Side-chain swaps in a minibinder against Entamoeba SEY1

The target was the GB1/RHD3-type G domain of Protein SEY1 homolog 1 from Entamoeba histolytica.

Target sequence: GFNYNMLSILGPQNSGKSTLLNYLFDTDFAVLNEKNGRQRTTRGVWLGLVGDRKDIIIMDLEGSDGSIREDDLSFERKISLFSLSVCSVLMVNIWSHDVGRYGASNMSLLKNIFELNLQLFQKEDSPKTLILFVIRDRDQRKPFENTKSVLLEDIMKIWESVARPECFKRAPIDKFFDLEFTSLPHFKHDKELFIQEAKELKKRFDCKNQNTYFRPIY

Starting binder sequence: MTKSERAFLKFMLAVVRFVIANGVLKLDVDDGDHVDVYRYDPDAPDGISGRISAPLSPDADLSDEEIDALLQKILDQR

Here is the predicted structure of the unmutated complex.
Amino acid sequence: GFNYNMLSILGPQNSGKSTLLNYLFDTDFAVLNEKNGRQRTTRGVWLGLVGDRKDIIIMDLEGSDGSIREDDLSFERKISLFSLSVCSVLMVNIWSHDVGRYGASNMSLLKNIFELNLQLFQKEDSPKTLILFVIRDRDQRKPFENTKSVLLEDIMKIWESVARPECFKRAPIDKFFDLEFTSLPHFKHDKELFIQEAKELKKRFDCKNQNTYFRPIY
Amino acid sequence: MTKSERAFLKFMLAVVRFVIANGVLKLDVDDGDHVDVYRYDPDAPDGISGRISAPLSPDADLSDEEIDALLQKILDQR
């Protein structure tokens, strides 16, 4: 049983994950990475104990450089298996301007997670993992529902493309995962609004809140 | 699931338990020919206060106690 809440975060290189993590969890991942430069390997995964009560473990799946190499495919599978086994929340950090333009390799870890879940599914009554899409640099001029709908189409294309056992050939994604979507405004151009909305989003990672993202309270 | 994957999951569970038990701020885990674990410390000159390397073979079946002992070595470094 869990005594702690675990989440993984993924997103493409230069997706602003450090900024997001800093404002949600008061982490300093970017500063520590800068001290090490590129001397550290590019294949690592970062783990940290965070939260106001030190009750949240974050796992940054794509590291600081975000590179994917052929010799890293075994590691990607291993870290995806681990994440699926222990994390109740998978946070996907994505730029608004990348929504709808996406069929690219930027989602390789998510594709692995979908595939592994379908191939290894053993229990249908367990709480479902939440995939939380955090859409960055929200365009204030557009209804968020339009951006959400386009992103969902991209996600469903990935879901339909993954290898699966015959018994799950037509299984809907909501049998295996909960999906939620949120957004944050532009960090630099709308900084005051960003800070305000990030503060509200942070409350969703408190397991004592009724609307917590963490699974399940009762 | 392969033997190598199972060994990795066992090691990573031990890392999580280690983080919880010791309140470690940040670890970097890298898996290549060895599993390398780095302990980050903002007060250290290069941001790293400890390193261990575990030669995890897919066929080596380290006990939870052996893995915990390896991880404990990272705390003994300063």

All structures and effects described here were computed, not measured in experiments.

The p.Val24Pro variant's predicted affinity rose above that of the starting binder. In a binder loop, Val24 had only grazed target Leu49, whereas proline rested against target Phe29. The pose shifted: binder Val19 met target Leu47 and Gly48, and the backbone hydrogen bond to target Leu47 passed from binder Leu27 to Leu25. Proline restricts the backbone and may have favored this new alignment of the first strand. The variant became the parent sequence.

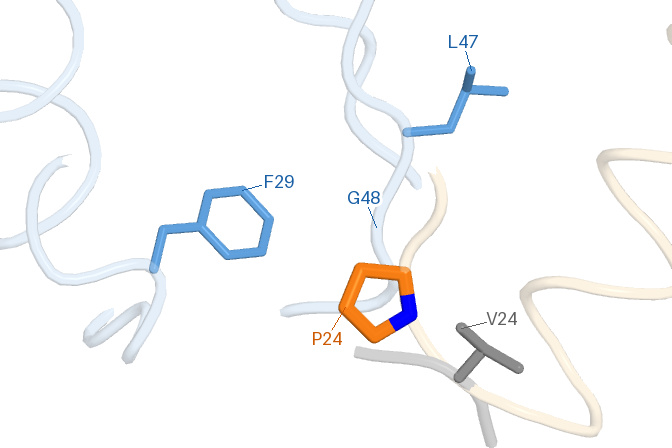
The p.Val24Pro swap near target Phe29, Leu47 and Gly48, with the old binder laid onto the new pose, the old side chain gray, the new one orange and target residues blue. Each close-up shows one of several predicted models, with close polar atoms joined by dashes; the description keeps to bonds found in a majority of the models.

For the variant with p.Glu5Asp and p.Val29Pro, the predicted strength of binding grew. On the binder's first helix, Glu5 had formed a salt bridge with target Arg77, and the shorter aspartate paired with both Arg77 and Lys78. In the first strand, Pro29 kept valine's contact with target Phe75 and added a backbone hydrogen bond to target Arg43. Either swap could have been responsible, and both were carried forward.

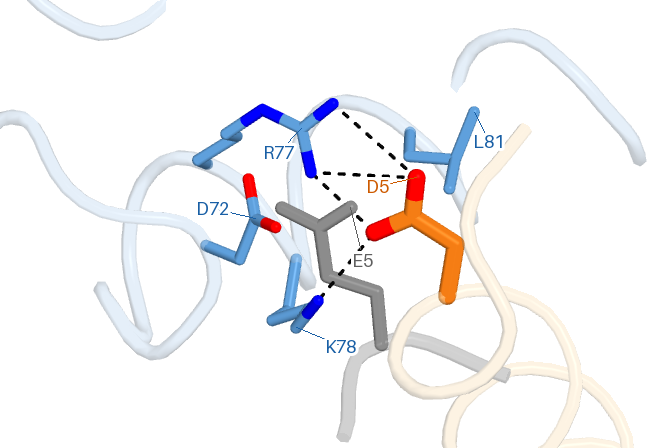
The p.Glu5Asp swap beside target Arg77, Lys78 and Leu81.

Combining p.Asn22Arg, p.Leu25Phe and p.Pro29Asp loosened the binder's modelled hold. Binder position 22 made no steady contact in either form, Phe25 kept the backbone bond to target Leu47, and Asp29 kept proline's contacts with target Arg43 and Phe75. These contacts did not explain the decline, although elsewhere binder Phe8 and Val15 lost some hydrophobic packing. The parent sequence was retained.

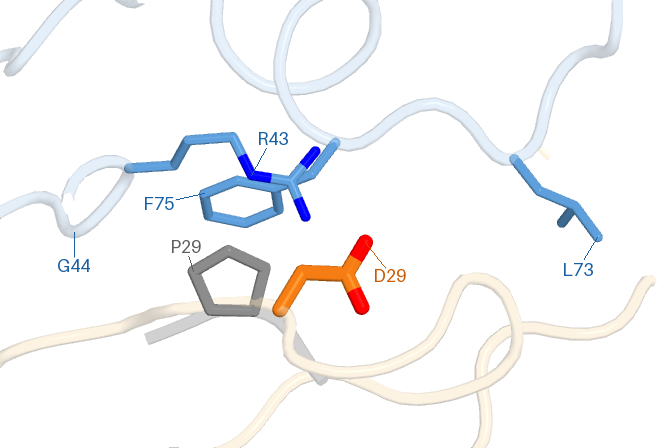
The p.Pro29Asp swap near target Arg43, Gly44 and Phe75.

Against the target, the variant with p.Val16Leu and p.Leu27Val was predicted to perform on par with the parent sequence. On the binder helix, the larger Leu16 exchanged target Phe82 for Met6 and Ile57. In the strand, Val27 preserved the backbone bond to target Val45 and reached target Phe75. Both sites seemed to tolerate a similar hydrophobic side chain, and neither swap was kept.

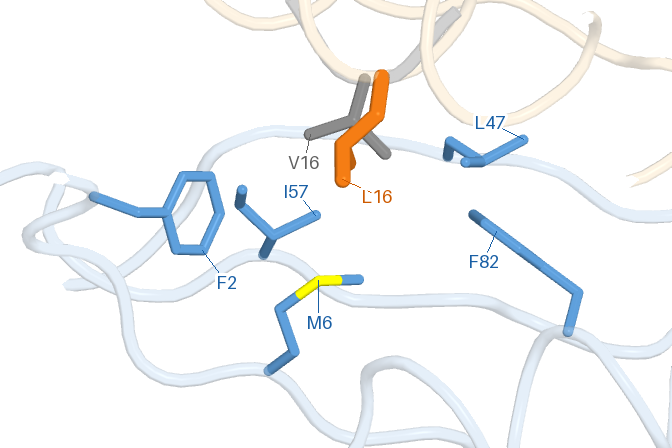
The p.Val16Leu swap among target Phe2, Met6, Ile57 and Phe82.

The p.Lys26Phe variant's computed affinity stayed about level with the parent sequence. Lys26, in the binder's first strand, had lain against target Trp46, close to the like charge of target Arg40. Phenylalanine removed that charge and touched target Leu32 as well as Trp46. Lost packing at binder Pro24 may have offset this, and the swap was left behind.

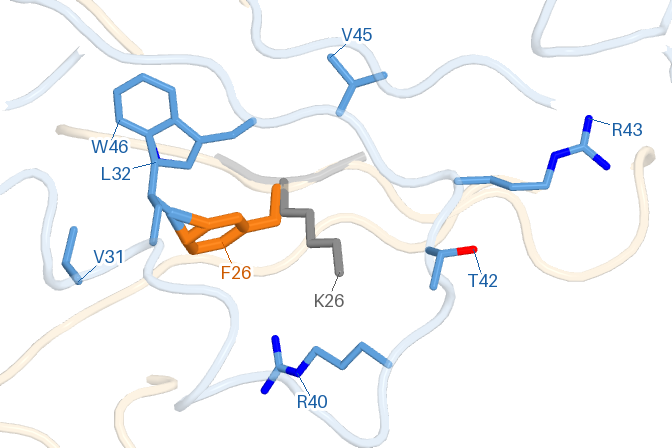
The p.Lys26Phe swap near target Leu32, Arg40 and Trp46.

With p.Tyr40Glu and p.Gly47Leu, the predicted strength of binding shrank sharply. From a binder loop, Tyr40 had covered target Asp28, Phe29, Leu32 and Trp46. Glutamate left that patch for a salt bridge with target Arg38, while Leu47 met target Lys35 where glycine had brushed target Leu32. Taking an aromatic ring off a largely hydrophobic surface was a plausible cause, but replacing a flexible loop glycine could also have hurt. Both swaps were discarded.

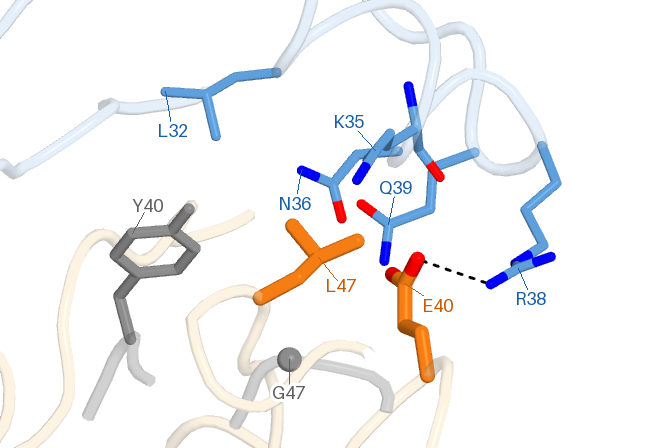
The p.Tyr40Glu and p.Gly47Leu swaps near target Leu32, Lys35 and Arg38, with the old binder laid onto the new pose.

The pair p.Lys26Arg and p.Asp28Ser left the modelled hold neither tighter nor looser. Binder Arg26 stayed on target Trp46, reached Leu32 and hydrogen-bonded to the backbone of target Thr42. Serine at binder position 28 gave up aspartate's salt bridge with target Arg43. The effects may have cancelled or both been small, and the parent sequence stood.

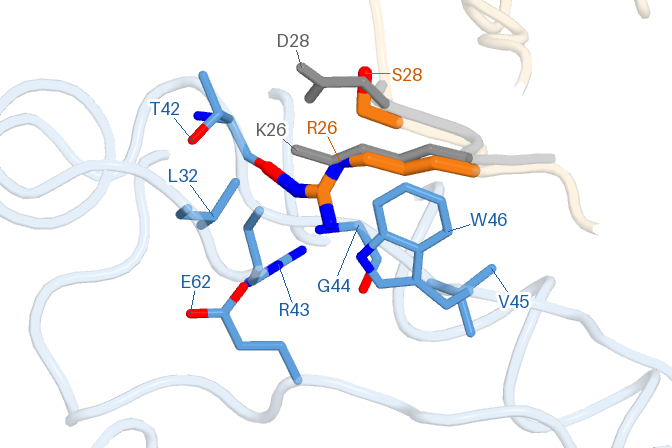
The p.Lys26Arg and p.Asp28Ser swaps beside target Leu32, Thr42, Arg43 and Trp46.

The variant with p.Ala7Val, p.Asp28Ser and p.Asp30His was predicted to perform slightly better than the parent sequence. Binder positions 7, in the helix, and 30, in the strand, had no lasting contact before or after, and Ser28 again lacked the bridge to target Arg43. Elsewhere, binder Val35 met target Phe75, and binder Tyr40 hydrogen-bonded to target Asp28. The small gain may have been indirect and could not be assigned to one swap. All three entered the parent sequence.

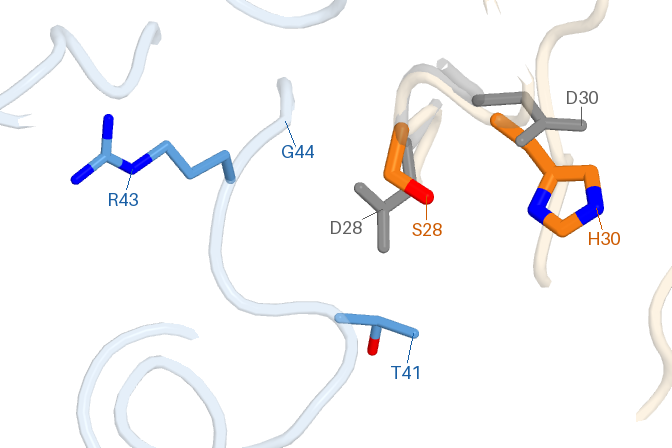
The p.Asp28Ser and p.Asp30His swaps near target Thr41, Arg43 and Gly44.

With p.Gly32Leu, p.Ala44Gly and p.Ile48Lys, all in binder loops, predicted affinity sank far below the parent sequence. Gly32 had skimmed target Asp71, but leucine settled on target Phe75 and Ile79, the pose moved, and binder Phe8 lost Phe75. Lys48 abandoned isoleucine's contact with target Trp46, while position 44 still made no steady contact. Competition with Phe8 and lost hydrophobic packing were both possible causes. None of the swaps was kept.

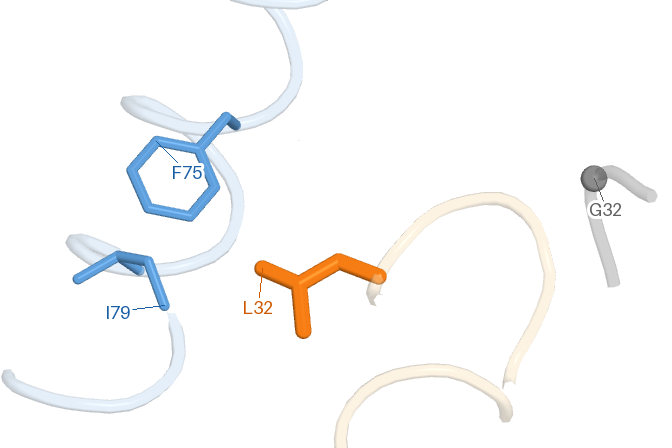
The p.Gly32Leu swap near target Phe75 and Ile79, with the old binder laid onto the new pose.

For the variant with p.Leu9Met and p.Lys26Tyr, the computed strength of binding persisted. On the binder helix, methionine lay against target Leu81 and Phe82 as leucine had. Binder Tyr26 stayed on target Trp46 and traded lysine's hydrogen bond to target Asn33 for bonds to Glu62 and the Thr42 backbone. Binder Pro24 lost its aromatic partners, perhaps offsetting the new contacts. The parent sequence was unchanged.

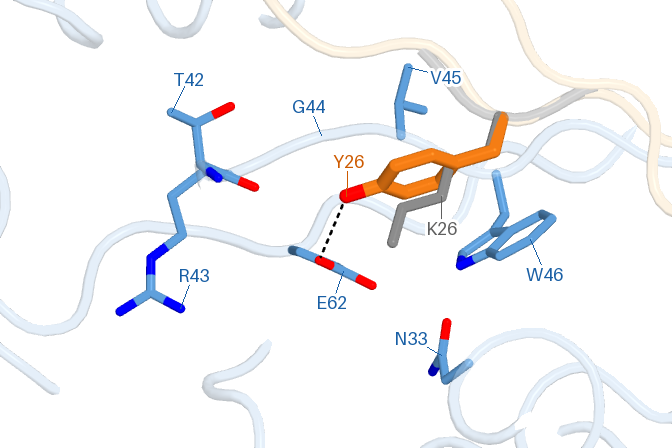
The p.Lys26Tyr swap near target Asn33, Thr42, Trp46 and Glu62.

Together, p.Lys26Tyr, p.Gly32Leu and p.Gln72Arg had no clear effect on the predicted hold. Binder Tyr26 now hydrogen-bonded to target Thr41 and Gly44, and position 72, on the binder's second helix, remained outside the interface. Binder Leu32 lay on target Glu70 and Asp71 this time, which suggested that leucine there was not always damaging. These swaps were set aside.

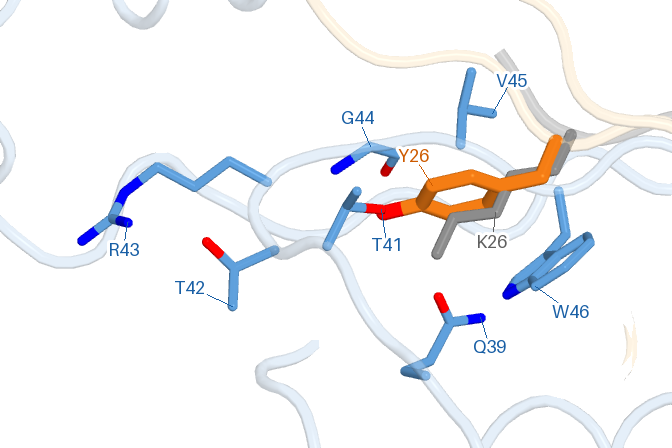
The p.Lys26Tyr swap near target Gln39, Thr41, Gly44 and Trp46.

The variant with p.Ser4Asp and p.Lys26Tyr performed about as well as the parent sequence in the predictions. On the binder helix, Asp4 turned serine's hydrogen bond with target Lys78 into a salt bridge, and binder Tyr26 bonded to target Arg40, Thr42 and Glu62. Polar groups must shed water to pair, which might explain the lack of gain. Neither swap was adopted.

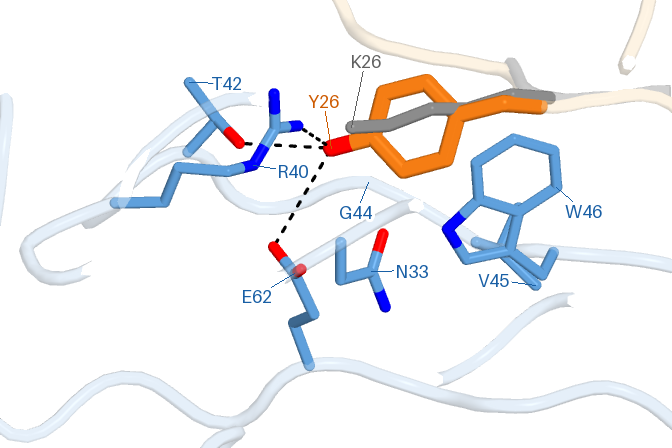
The p.Lys26Tyr swap near target Arg40, Thr42, Trp46 and Glu62.

With p.Leu13Phe and p.Lys26Tyr, expected affinity stayed level with the parent sequence. Leu13 on the binder helix had touched target Phe82, and the bulkier phenylalanine also reached target Phe2 and Val86. Binder Tyr26 again lay along target Gly44, Val45 and Trp46. The wider contact brought no evident benefit, and the parent sequence was retained.

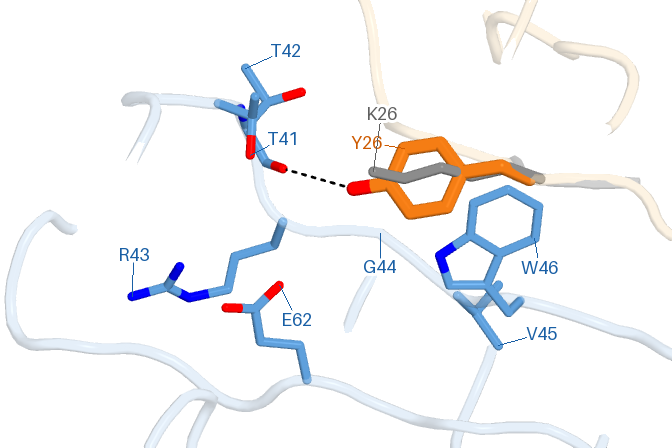
The p.Lys26Tyr swap beside target Thr42, Gly44, Val45 and Trp46.

For the p.Asp46Ser variant, the modelled strength of binding held steady. Asp46, in a binder loop, had made a backbone hydrogen bond to target Asn36, which serine only grazed. That bond appeared to matter little, and the swap was not carried forward.

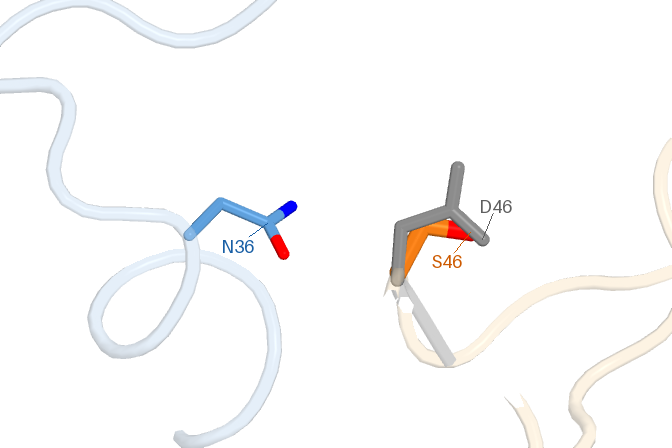
The p.Asp46Ser swap beside target Asn36.

The best design overall carried p.Glu5Asp, p.Ala7Val, p.Val24Pro, p.Asp28Ser, p.Val29Pro and p.Asp30His. It was predicted to bind far better than the starting binder, with a confidently modelled interface.

Final binder sequence: MTKSDRVFLKFMLAVVRFVIANGPLKLSPHDGDHVDVYRYDPDAPDGISGRISAPLSPDADLSDEEIDALLQKILDQR

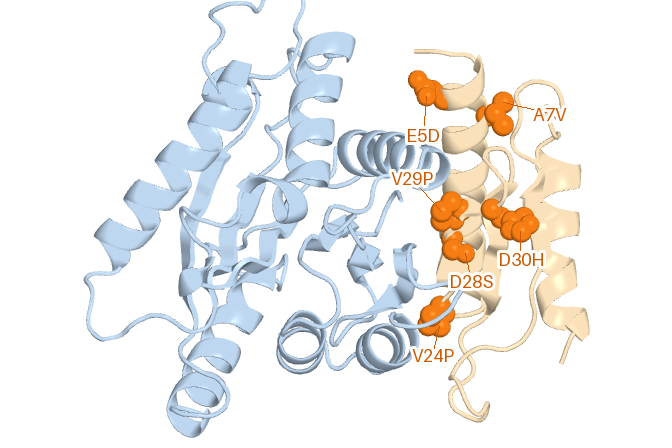
The whole final complex, with the target pale blue, the binder pale orange and side chains that differ from the start as orange spheres.

The predictions favored a binder helix with a hydrophobic face (Phe8, Leu9, Met12, Leu13, Val15, Val16, Val19 and Ile20) on the patch around target Leu47, Phe75, Ile79 and Phe82, together with a short acidic side chain at position 5 facing target Arg77 and Lys78. Beside it, they favored a strand whose Leu25 and Leu27 paired by backbone with target Leu47 and Val45. Proline at binder position 24 had the clearest support, while Pro29 shared its credit with Asp5. An aromatic residue at binder position 40 and a hydrophobic one at 48 covered the surface around target Trp46.

The predictions argued against placing charge at binder positions 29, 40 and 48, although each such swap came with others. Binder position 26 accepted basic and aromatic side chains alike, and variants with extra contacts there, or more bulk at positions 13 and 16, showed no predicted gain.